Researcher: One arginine catches the eye on this target. It is the only charged residue in a patch made mostly of nonpolar side chains, on 7,8-dihydroneopterin aldolase from Bacteroidales, an enzyme of folate biosynthesis. The binder is a nanobody. Here are the two starting chains, each numbered straight along its sequence rather than by an antibody scheme.

Target: MKTIEIALSDLHFHARHGVFKQENIVGNEFIVALNVRIPFTDGIDDDDLDATISYADLYDIIADEMKRPRKLLETVANDICLRICGKWPQILSGEITICKSTPPIPGITGSASVRLFF

Starting nanobody: EVQLQASGGGFVQPGGSLRLSCAASGSTFGILFIGWFRQAPGKEREFVSAINIIGGPYSYYADSVKGRFTISRDNSKNTVYLQMNSLRAEDTATYYCAPVDAEEETAANGYWGQGTQVTVSS

Computed backbone of the complex, before any changes:
């Protein structure tokens, strides 16, 4: 079938996710990306706003879940997935990436990320 | 890990009806769609229908069954149903339920349970 991908890239958040208490107090910088796929319908041919998903509505859900500290980034990704798929059941598939920019691992010079495919 | 069990098949005359059930047990983590596939002897397995199991129901159908088959779900029983009406001889197949990759119309993760036989004959 013909589909549309809707994506948000390079979303920056300061958030307190992590298993260490210092992370929950000081926080970290996170980079989040989301893409979802929906069917291309006749409403899109007709320039109908209801035939698509608002980028702003997707962002609001992500931002809200980033405000609630969790131990696991997998939990954050799954909570976002359940909320967006619950609100837009026409979502066929998607991908959420949550990247911790400076993970508290001695000697690390890069980042750590979790990616949920749905 | 999810386990899906198809049931409700049988023999029916052309024009008749059957209702298939797909009972889910175990974890549905990461599954957006559950649906039905069928395979007639000597033919490839083909997509029949799928339904979203997360939010409000969103369903779709292969062109060959549109208007005759209705997919539904009962989340309180973790069960997906396929109501098959106006059955034809060409609907004769083993029917399988599986997690569905909705965009590709294929079984997600390659998992196939046992099917249930539907036979439409005079």
């Amino acid at each position: 079938m013909k589909t549309i991908e809707i994506a948000l890239s390079d979303l920056h958040f300061h958030a307190r996710h992590g298993v260490f208490k210092q992370e929950n107090i000081v926080g970290n910088e996170f980079i989040v990306a989301l893409n979802v796929r929906i069917p291309f319908t006749d409403g899109i041919d007709d320039d109908d706003l209801d035939a698509t998903i608002s980028y702003a509505d997707l962002y609001d859900i992500i931002a809200d879940e980033m405000k609630r500290p969790r131990k696991l980034l997998e939990t954050v990704a799954n909570d976002i997935c359940l909320r967006i798929c619950g609100k837009w059941p026409q979502i066929l598939s998607g991908e959420i990436t949550i990247c911790k920019s400076t993970p508290p691992i001695p000697g690390i010079t890069g980042s750590a990320s979790v990616r949920l495919f749905f | 890990e999810v386990q899906l069990q198809a049931s409700g098949g049988g023999f029916v005359q052309p024009g008749g009806s059957l209702r298939l059930s797909c009972a889910a047990s175990g974890s549905t983590f990461g599954i957006l769609f559950i649906g039905w596939f069928r395979q007639a002897p000597g033919k490839e397995r083909e997509f029949v229908s799928a339904i979203n199991i997360i939010g409000g129901p969103y369903s779709y159908y292969a062109d060959s069954v549109k208007g005759r088959f209705t997919i539904s779900r009962d989340n309180s029983k973790n069960t997906v149903y396929l109501q098959m009406n106006s059955l034809r001889a060409e609907d004769t197949a083993t029917y399988y339920c599986a997690p569905v990759d909705a965009e590709e119309e294929t079984a997600a993760n390659g998992y196939w349970g046992q099917g249930t036989q539907v036979t439409v004959s005079s």

How does the starting nanobody meet that arginine?

Modeller: Through Glu103 in CDR3, which forms a salt bridge with the target's Arg37 and also packs against Thr3. The rest of the interface is largely nonpolar. In CDR1, Phe29 lies on the target's Asn78, Leu32 on Cys85 and Phe118, and Phe33 on Leu92. In CDR2, Ile54 covers Cys85, while Asn52 and Tyr58 meet the loop around Pro89. Ala102 in CDR3 touches Leu92, and the framework residue Tyr60 rests on Met1. All of this, contacts and outcomes alike, is computed by a structural model and not measured, so read it as likely but unconfirmed.

Researcher: Start with Asn52 in CDR2, then. What does N52R do, putting a long, charged side chain beside Pro89?

Modeller: It underperforms the template by a wide margin in silico, so the starting design stays the template. Asn52 packs on the target's Pro89 and its side chain hydrogen-bonds to that residue's backbone. The model finds no reliable position for Arg52. Probably the arginine is too large and too charged to replace a compact polar side chain here.

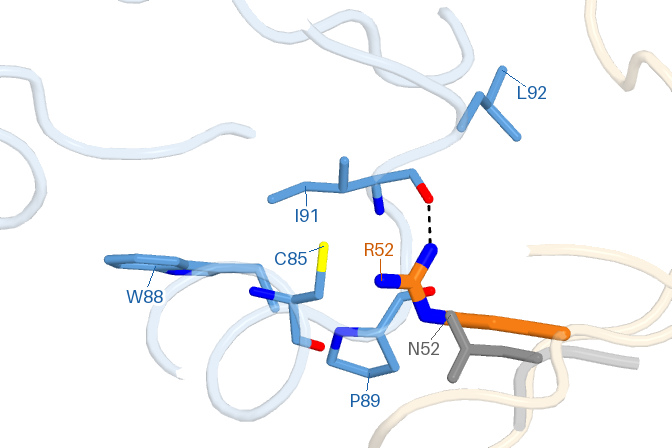
N52R at the nanobody's CDR2, with the old side chain in gray, the new one in orange and target residues including Trp88, Pro89 and Ile91 in blue. Each close-up shows one of several predicted models, with close polar atoms joined by dashes; the text counts only contacts that most of the models share.

Researcher: Next come three changes together, G30V + Y58V + A102I, one in each CDR. How does that mutant compare?

Modeller: It is superior by the score and becomes the new template. Val30 only grazes the target's Leu116, Phe117 and Phe118, where Gly30 had no steady contact. Val58 keeps the packing on Pro89 but gives up Pro39 and Gln90, which Tyr58 also touched. Ile102 stays on Leu92 with a larger nonpolar side chain than alanine's. Elsewhere, Glu103 now packs on Arg37, while Asn52 loses both its hydrogen bond and its packing at Pro89. With gains and losses mixed, the three changes can't be credited separately.

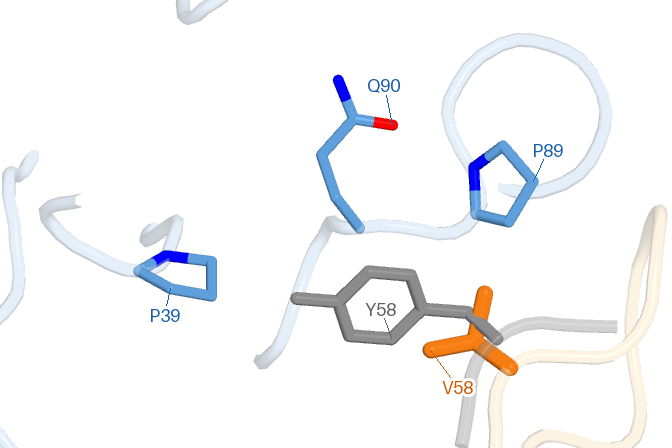
Y58V, one of the three changes in this mutant, beside the target's Pro39, Pro89 and Gln90.

Researcher: Leu32 in CDR1 faces Cys85 and Phe118 of the target. What happens with L32K?

Modeller: Predicted binding is reduced, and the template stands. Leu32 packs against both of those target residues, one on a helix and the other on a strand. Lys32 has no dependable placement in the model. The likely reason is charge: lysine brings a positive group to a spot where leucine offers a purely nonpolar surface.

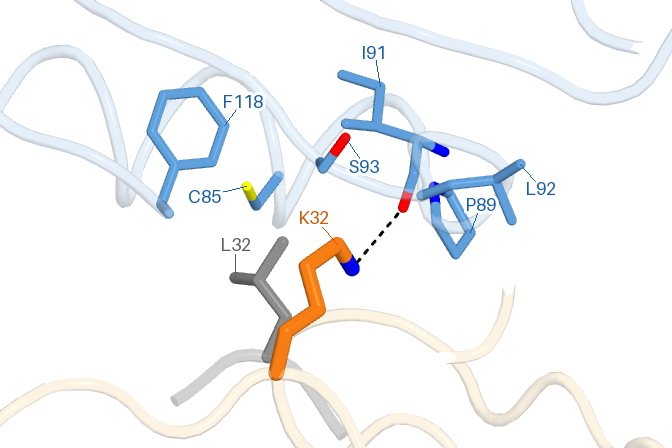
L32K in CDR1, drawn with target residues including Cys85, Leu92 and Phe118.

Researcher: Then consider L32S + I54T + E103V, which alters all three CDRs at once. Is that mutant more or less likely to bind?

Modeller: Much less likely to bind, by the model, so nothing is carried forward. The template has Leu32 on Cys85 and Phe118, Ile54 on Cys85, and Glu103 joined to Arg37 by a salt bridge and to Thr3 by a hydrogen bond. None of the three replacements settles into a trustworthy position. Two nonpolar side chains become smaller and more polar while an acid facing an arginine becomes neutral, a plausible source of the drop, though the share of each is unknown.

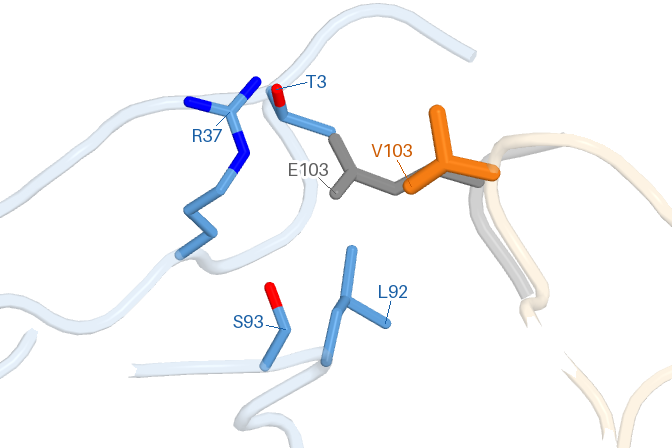
E103V, from the triple mutant, laid onto the earlier design's pose beside the target's Thr3, Arg37, Leu92 and Ser93.

Researcher: Gly55 in CDR2 has no side chain at all. What does G55H do?

Modeller: The change is predicted to destabilize the complex strongly, and the template keeps its glycine. Gly55 makes only slight contact with the target's Cys85 and Gly86, and the model can't place His55 with confidence. A lack of room is the simplest inference, since histidine adds a ring where there was only hydrogen.

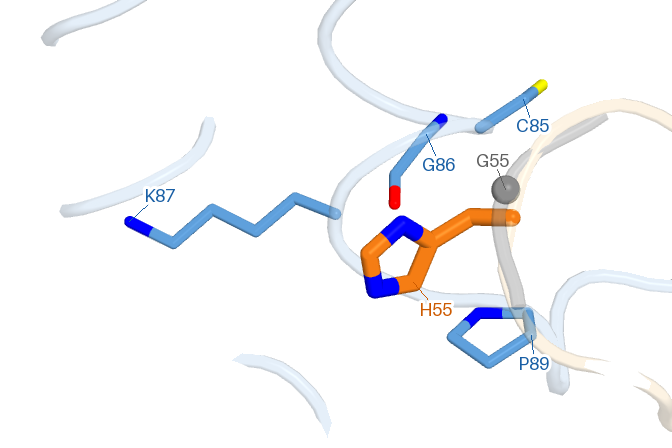
G55H in CDR2, near the target's Cys85, Gly86, Lys87 and Pro89.

Researcher: What about L32M + N52Q + E103T? Methionine is nonpolar like leucine, and glutamine carries the same amide as asparagine.

Modeller: Even so, the mutant is far inferior by the score, and the template is unchanged. Before the changes, Leu32 packs on Cys85 and Phe118, Asn52 lightly touches Pro89, and Glu103 holds Arg37 and Thr3. Afterwards, none of the three new side chains has a position the model trusts. E103T removes the negative charge opposite Arg37, which may well contribute, but this mutant can't show whether the two milder changes do harm by themselves.

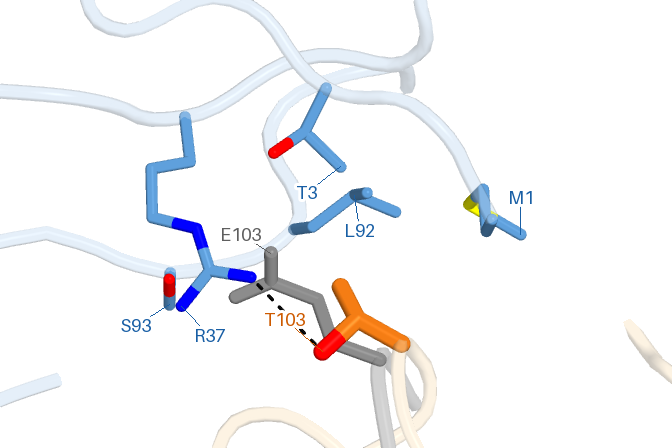
E103T, from the triple mutant, with the target's Met1, Thr3, Arg37, Leu92 and Ser93.

Researcher: Move to Phe33 in CDR1, which sits on Leu92. How does F33H fare?

Modeller: It outperforms the template in silico, so His33 is carried forward. His33 still packs on the target's Leu92, now with a smaller, more polar ring. Away from the change, Asn52 regains its hydrogen bond to the backbone of Pro89, while Glu103 loses its packing on Arg37 but keeps the salt bridge. The recovered hydrogen bond may help, but the contacts don't settle why histidine is preferred.

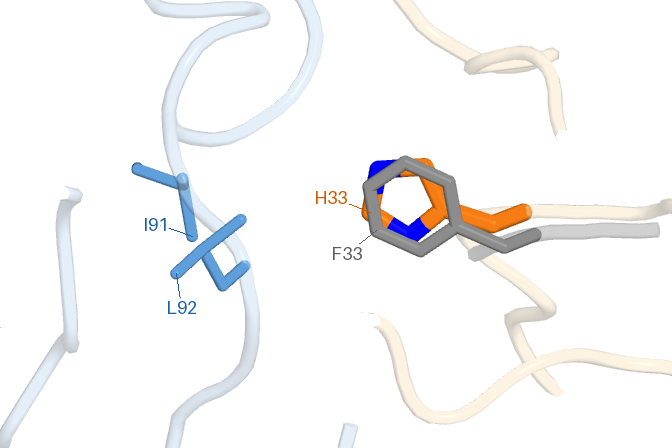
F33H in CDR1, over the target's Ile91 and Leu92.

Researcher: Back to Gly55, with a flexible nonpolar side chain this time: G55M?

Modeller: Predicted binding is sharply reduced, and the template remains as it was. Gly55 brushes against Cys85, Gly86 and Pro89 of the target, and Met55 finds no convincing place among them. Methionine and histidine differ in chemistry but are both much bigger than glycine, so size is again the likelier problem.

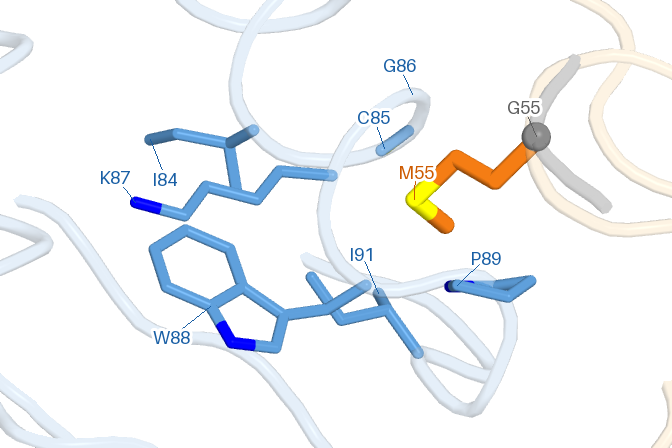
G55M laid onto the earlier design's pose, near target residues including Cys85, Gly86 and Pro89.

Researcher: Does position 33 need a ring at all? Try H33V.

Modeller: By the model, this mutant is far less likely to bind, so histidine stays. His33 packs on the target's Leu92, whereas Val33 has no well-defined position. Valine is nonpolar, as Leu92 is, but it lacks histidine's aromatic ring and polar nitrogens, and losing either could matter.

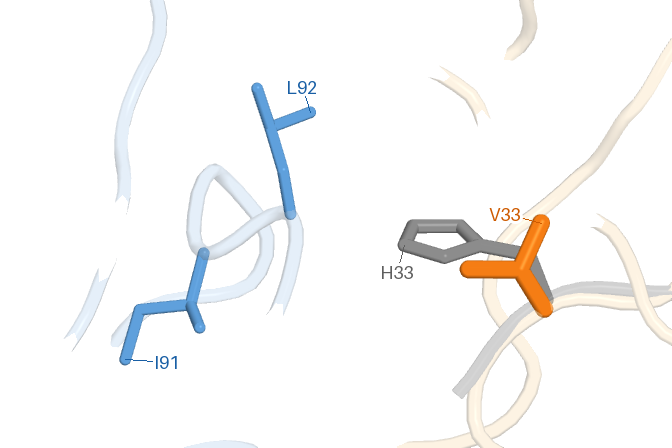
H33V laid onto the earlier design's pose, with the target's Ile91 and Leu92.

Researcher: Now a single change at Leu32, without partners: L32T?

Modeller: It is far inferior by the score, and the template holds. The packing of Leu32 on Cys85 and Phe118 gives way to a threonine the model can't place reliably. Threonine is smaller and carries a hydroxyl, so it probably covers this nonpolar spot less well. Here the drop belongs to position 32 alone.

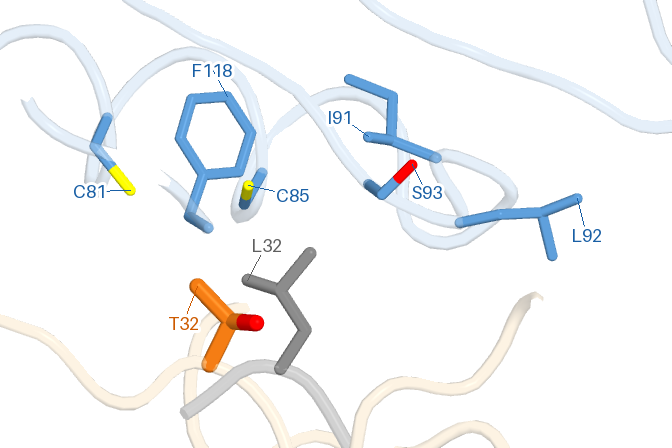
L32T in CDR1, drawn with target residues including Cys81, Cys85 and Phe118.

Researcher: And gentler substitutions in combination, L32I + G55S + V58I?

Modeller: The combination is predicted to destabilize the complex markedly; none of it is kept. In the template, Leu32 packs on Cys85 and Phe118, Gly55 lightly touches Cys85, Gly86 and Pro89, and Val58 packs on Pro89. All three replacements lack a confident placement. Isoleucine is as nonpolar as the residues it replaces, so polarity can't explain those two changes, and the mutant doesn't reveal which of the three matters most.

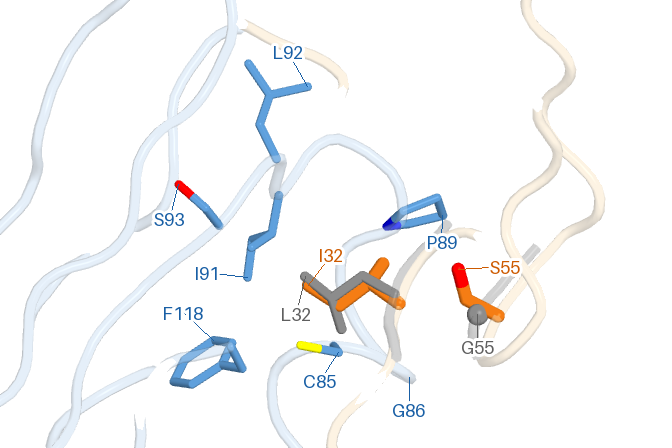
L32I and G55S, from the triple mutant, with target residues including Cys85, Gly86 and Phe118.

Researcher: Val30 arrived together with two other changes. What if it alone is reversed, with V30G?

Modeller: Predicted binding is improved, and the template now has glycine at 30 again. That is surprising from the contacts: Val30 packs on the target's Cys81, Leu82 and Phe118, while Gly30 merely skims Phe117 and Phe118. The hydrogen bond from Asn52 to the backbone of Pro89 disappears as well. The listed contacts favor valine, so they don't explain the result.

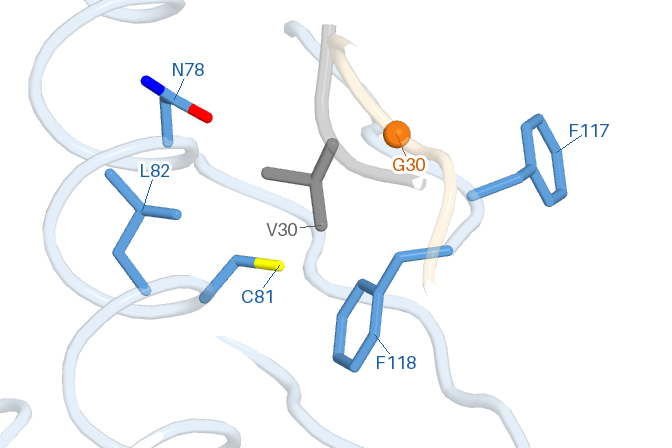
V30G in CDR1, near the target's Asn78, Cys81, Leu82, Phe117 and Phe118.

Researcher: Gly56 is the neighbor of Gly55. Is a small serine tolerated there, as G56S?

Modeller: The mutant underperforms the template in silico, so Gly56 remains. Gly56 has a faint contact with the target's Pro89, and Ser56 has the same one. Nothing in the contacts accounts for the loss.

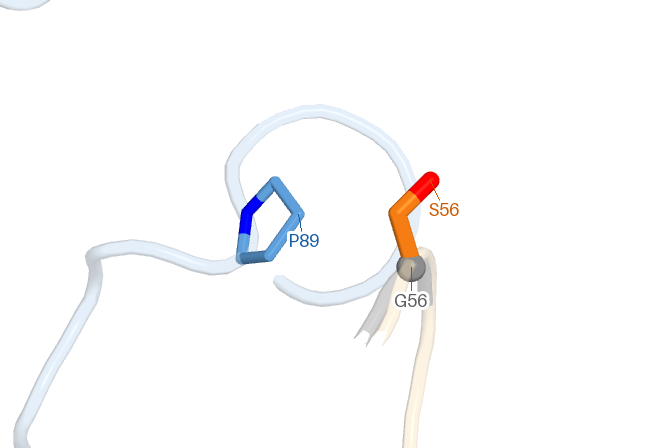
G56S in CDR2, beside the target's Pro89.

Researcher: Return to position 33 with a larger ring that also carries a hydroxyl: H33Y?

Modeller: By the score it is inferior, and by a lot; His33 stays in the template. Yet Tyr33 keeps the packing on Leu92 and adds a side-chain hydrogen bond to the backbone of the target's Ile91. An extra contact clearly doesn't guarantee a better prediction. Tyrosine's greater bulk may carry a cost that the contacts don't show.

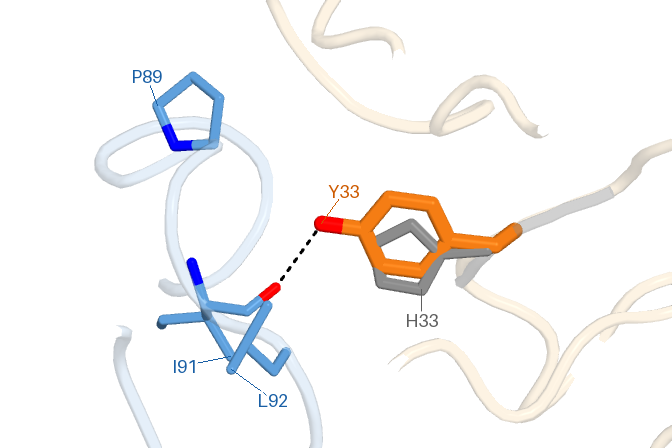
H33Y in CDR1, with the target's Pro89, Ile91 and Leu92.

Researcher: And N52V, which swaps the amide of Asn52 for a nonpolar side chain of similar size?

Modeller: Predicted binding falls steeply, and asparagine is retained. Asn52 only grazes Pro89 in the current template, and Val52 has no secure position. Losing the polar amide is a reasonable suspect, but so slight a contact explains little of so large a drop.

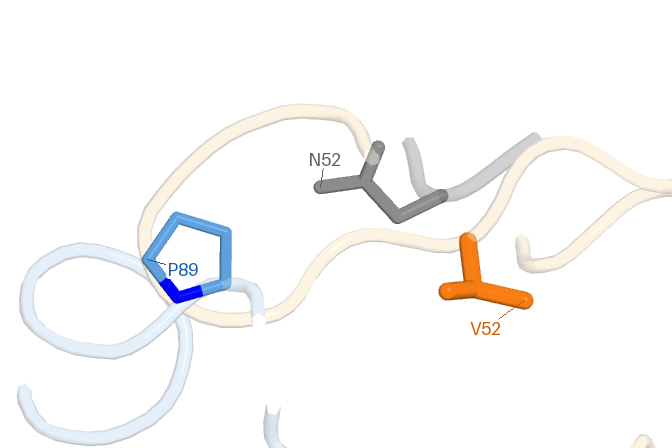
N52V laid onto the earlier design's pose, at the target's Pro89.

Researcher: Ile102 also came in as one of three. What does I102A say about it?

Modeller: The reversal is far less likely to bind, by the model, so Ile102 stays. Ile102 packs on the target's Met1 and Leu92, while Ala102 has only a light touch on each. Ile54 also loses its packing on Leu82. Alanine's small side chain presumably leaves too little nonpolar surface over Met1 and Leu92.

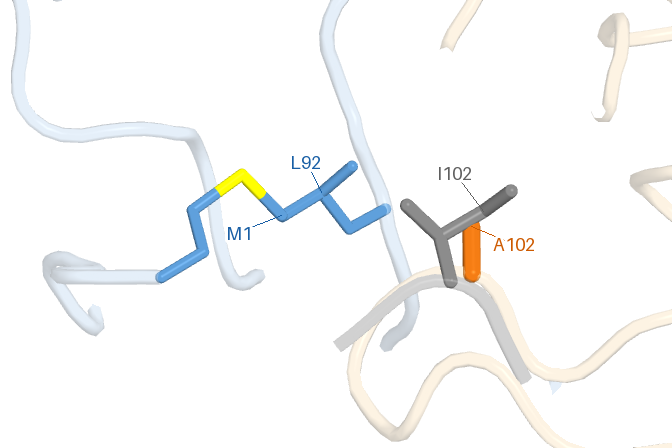
I102A in CDR3, over the target's Met1 and Leu92.

Researcher: Which design stands at the end, and how does it differ from the start?

Modeller: The best design is the template with F33H, Y58V and A102I, and it is far superior to the start by the score. The model is moderately confident in its interface.

Final nanobody: EVQLQASGGGFVQPGGSLRLSCAASGSTFGILHIGWFRQAPGKEREFVSAINIIGGPVSYYADSVKGRFTISRDNSKNTVYLQMNSLRAEDTATYYCAPVDIEEETAANGYWGQGTQVTVSS

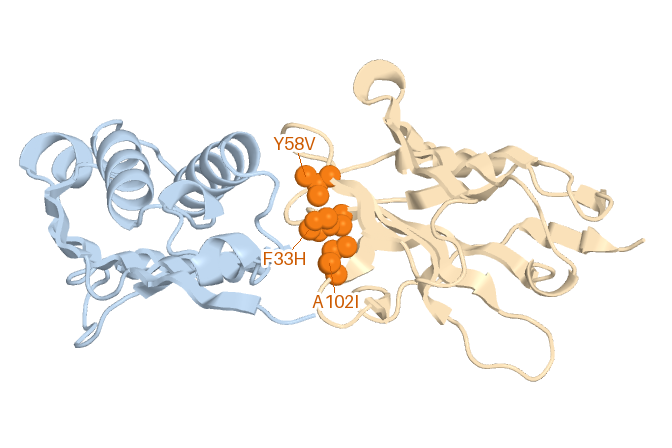
The whole final complex, with the target in pale blue, the nanobody in pale orange and the side chains that differ from the start as orange spheres.

Researcher: So what does this target want from a binder?

Modeller: The predictions favor a nonpolar core with a few exacting polar positions. At 32, leucine is preferred over Cys85 and Phe118: lysine and threonine both lose as single changes, while serine, methionine and isoleucine appear only in losing combinations. At 102, isoleucine clearly beats alanine over Met1 and Leu92. Ile54 covers Leu82 and Cys85, but its one replacement, threonine, comes with other changes.

Position 33 favors histidine on Leu92 over phenylalanine, valine and tyrosine, for reasons the contacts leave open. Asparagine is the choice at 52 near Pro89, since arginine and valine each fail there alone. An acid at 103 suits Arg37 on grounds of charge, although valine and threonine are tried there only alongside other changes.

Researcher: And what is best avoided?

Modeller: Side chains at 55, where histidine and methionine both lose heavily, and probably at 56, where even serine costs something. Glycine is also favored at 30, despite valine's extra contacts. Val58 belongs to the best design, but its own effect is never isolated. Phe29, on Asn78 and Leu116, and Tyr60, on Met1 and Leu92, are never varied, so their contacts are a reason to keep them, not proof that they are the best choice.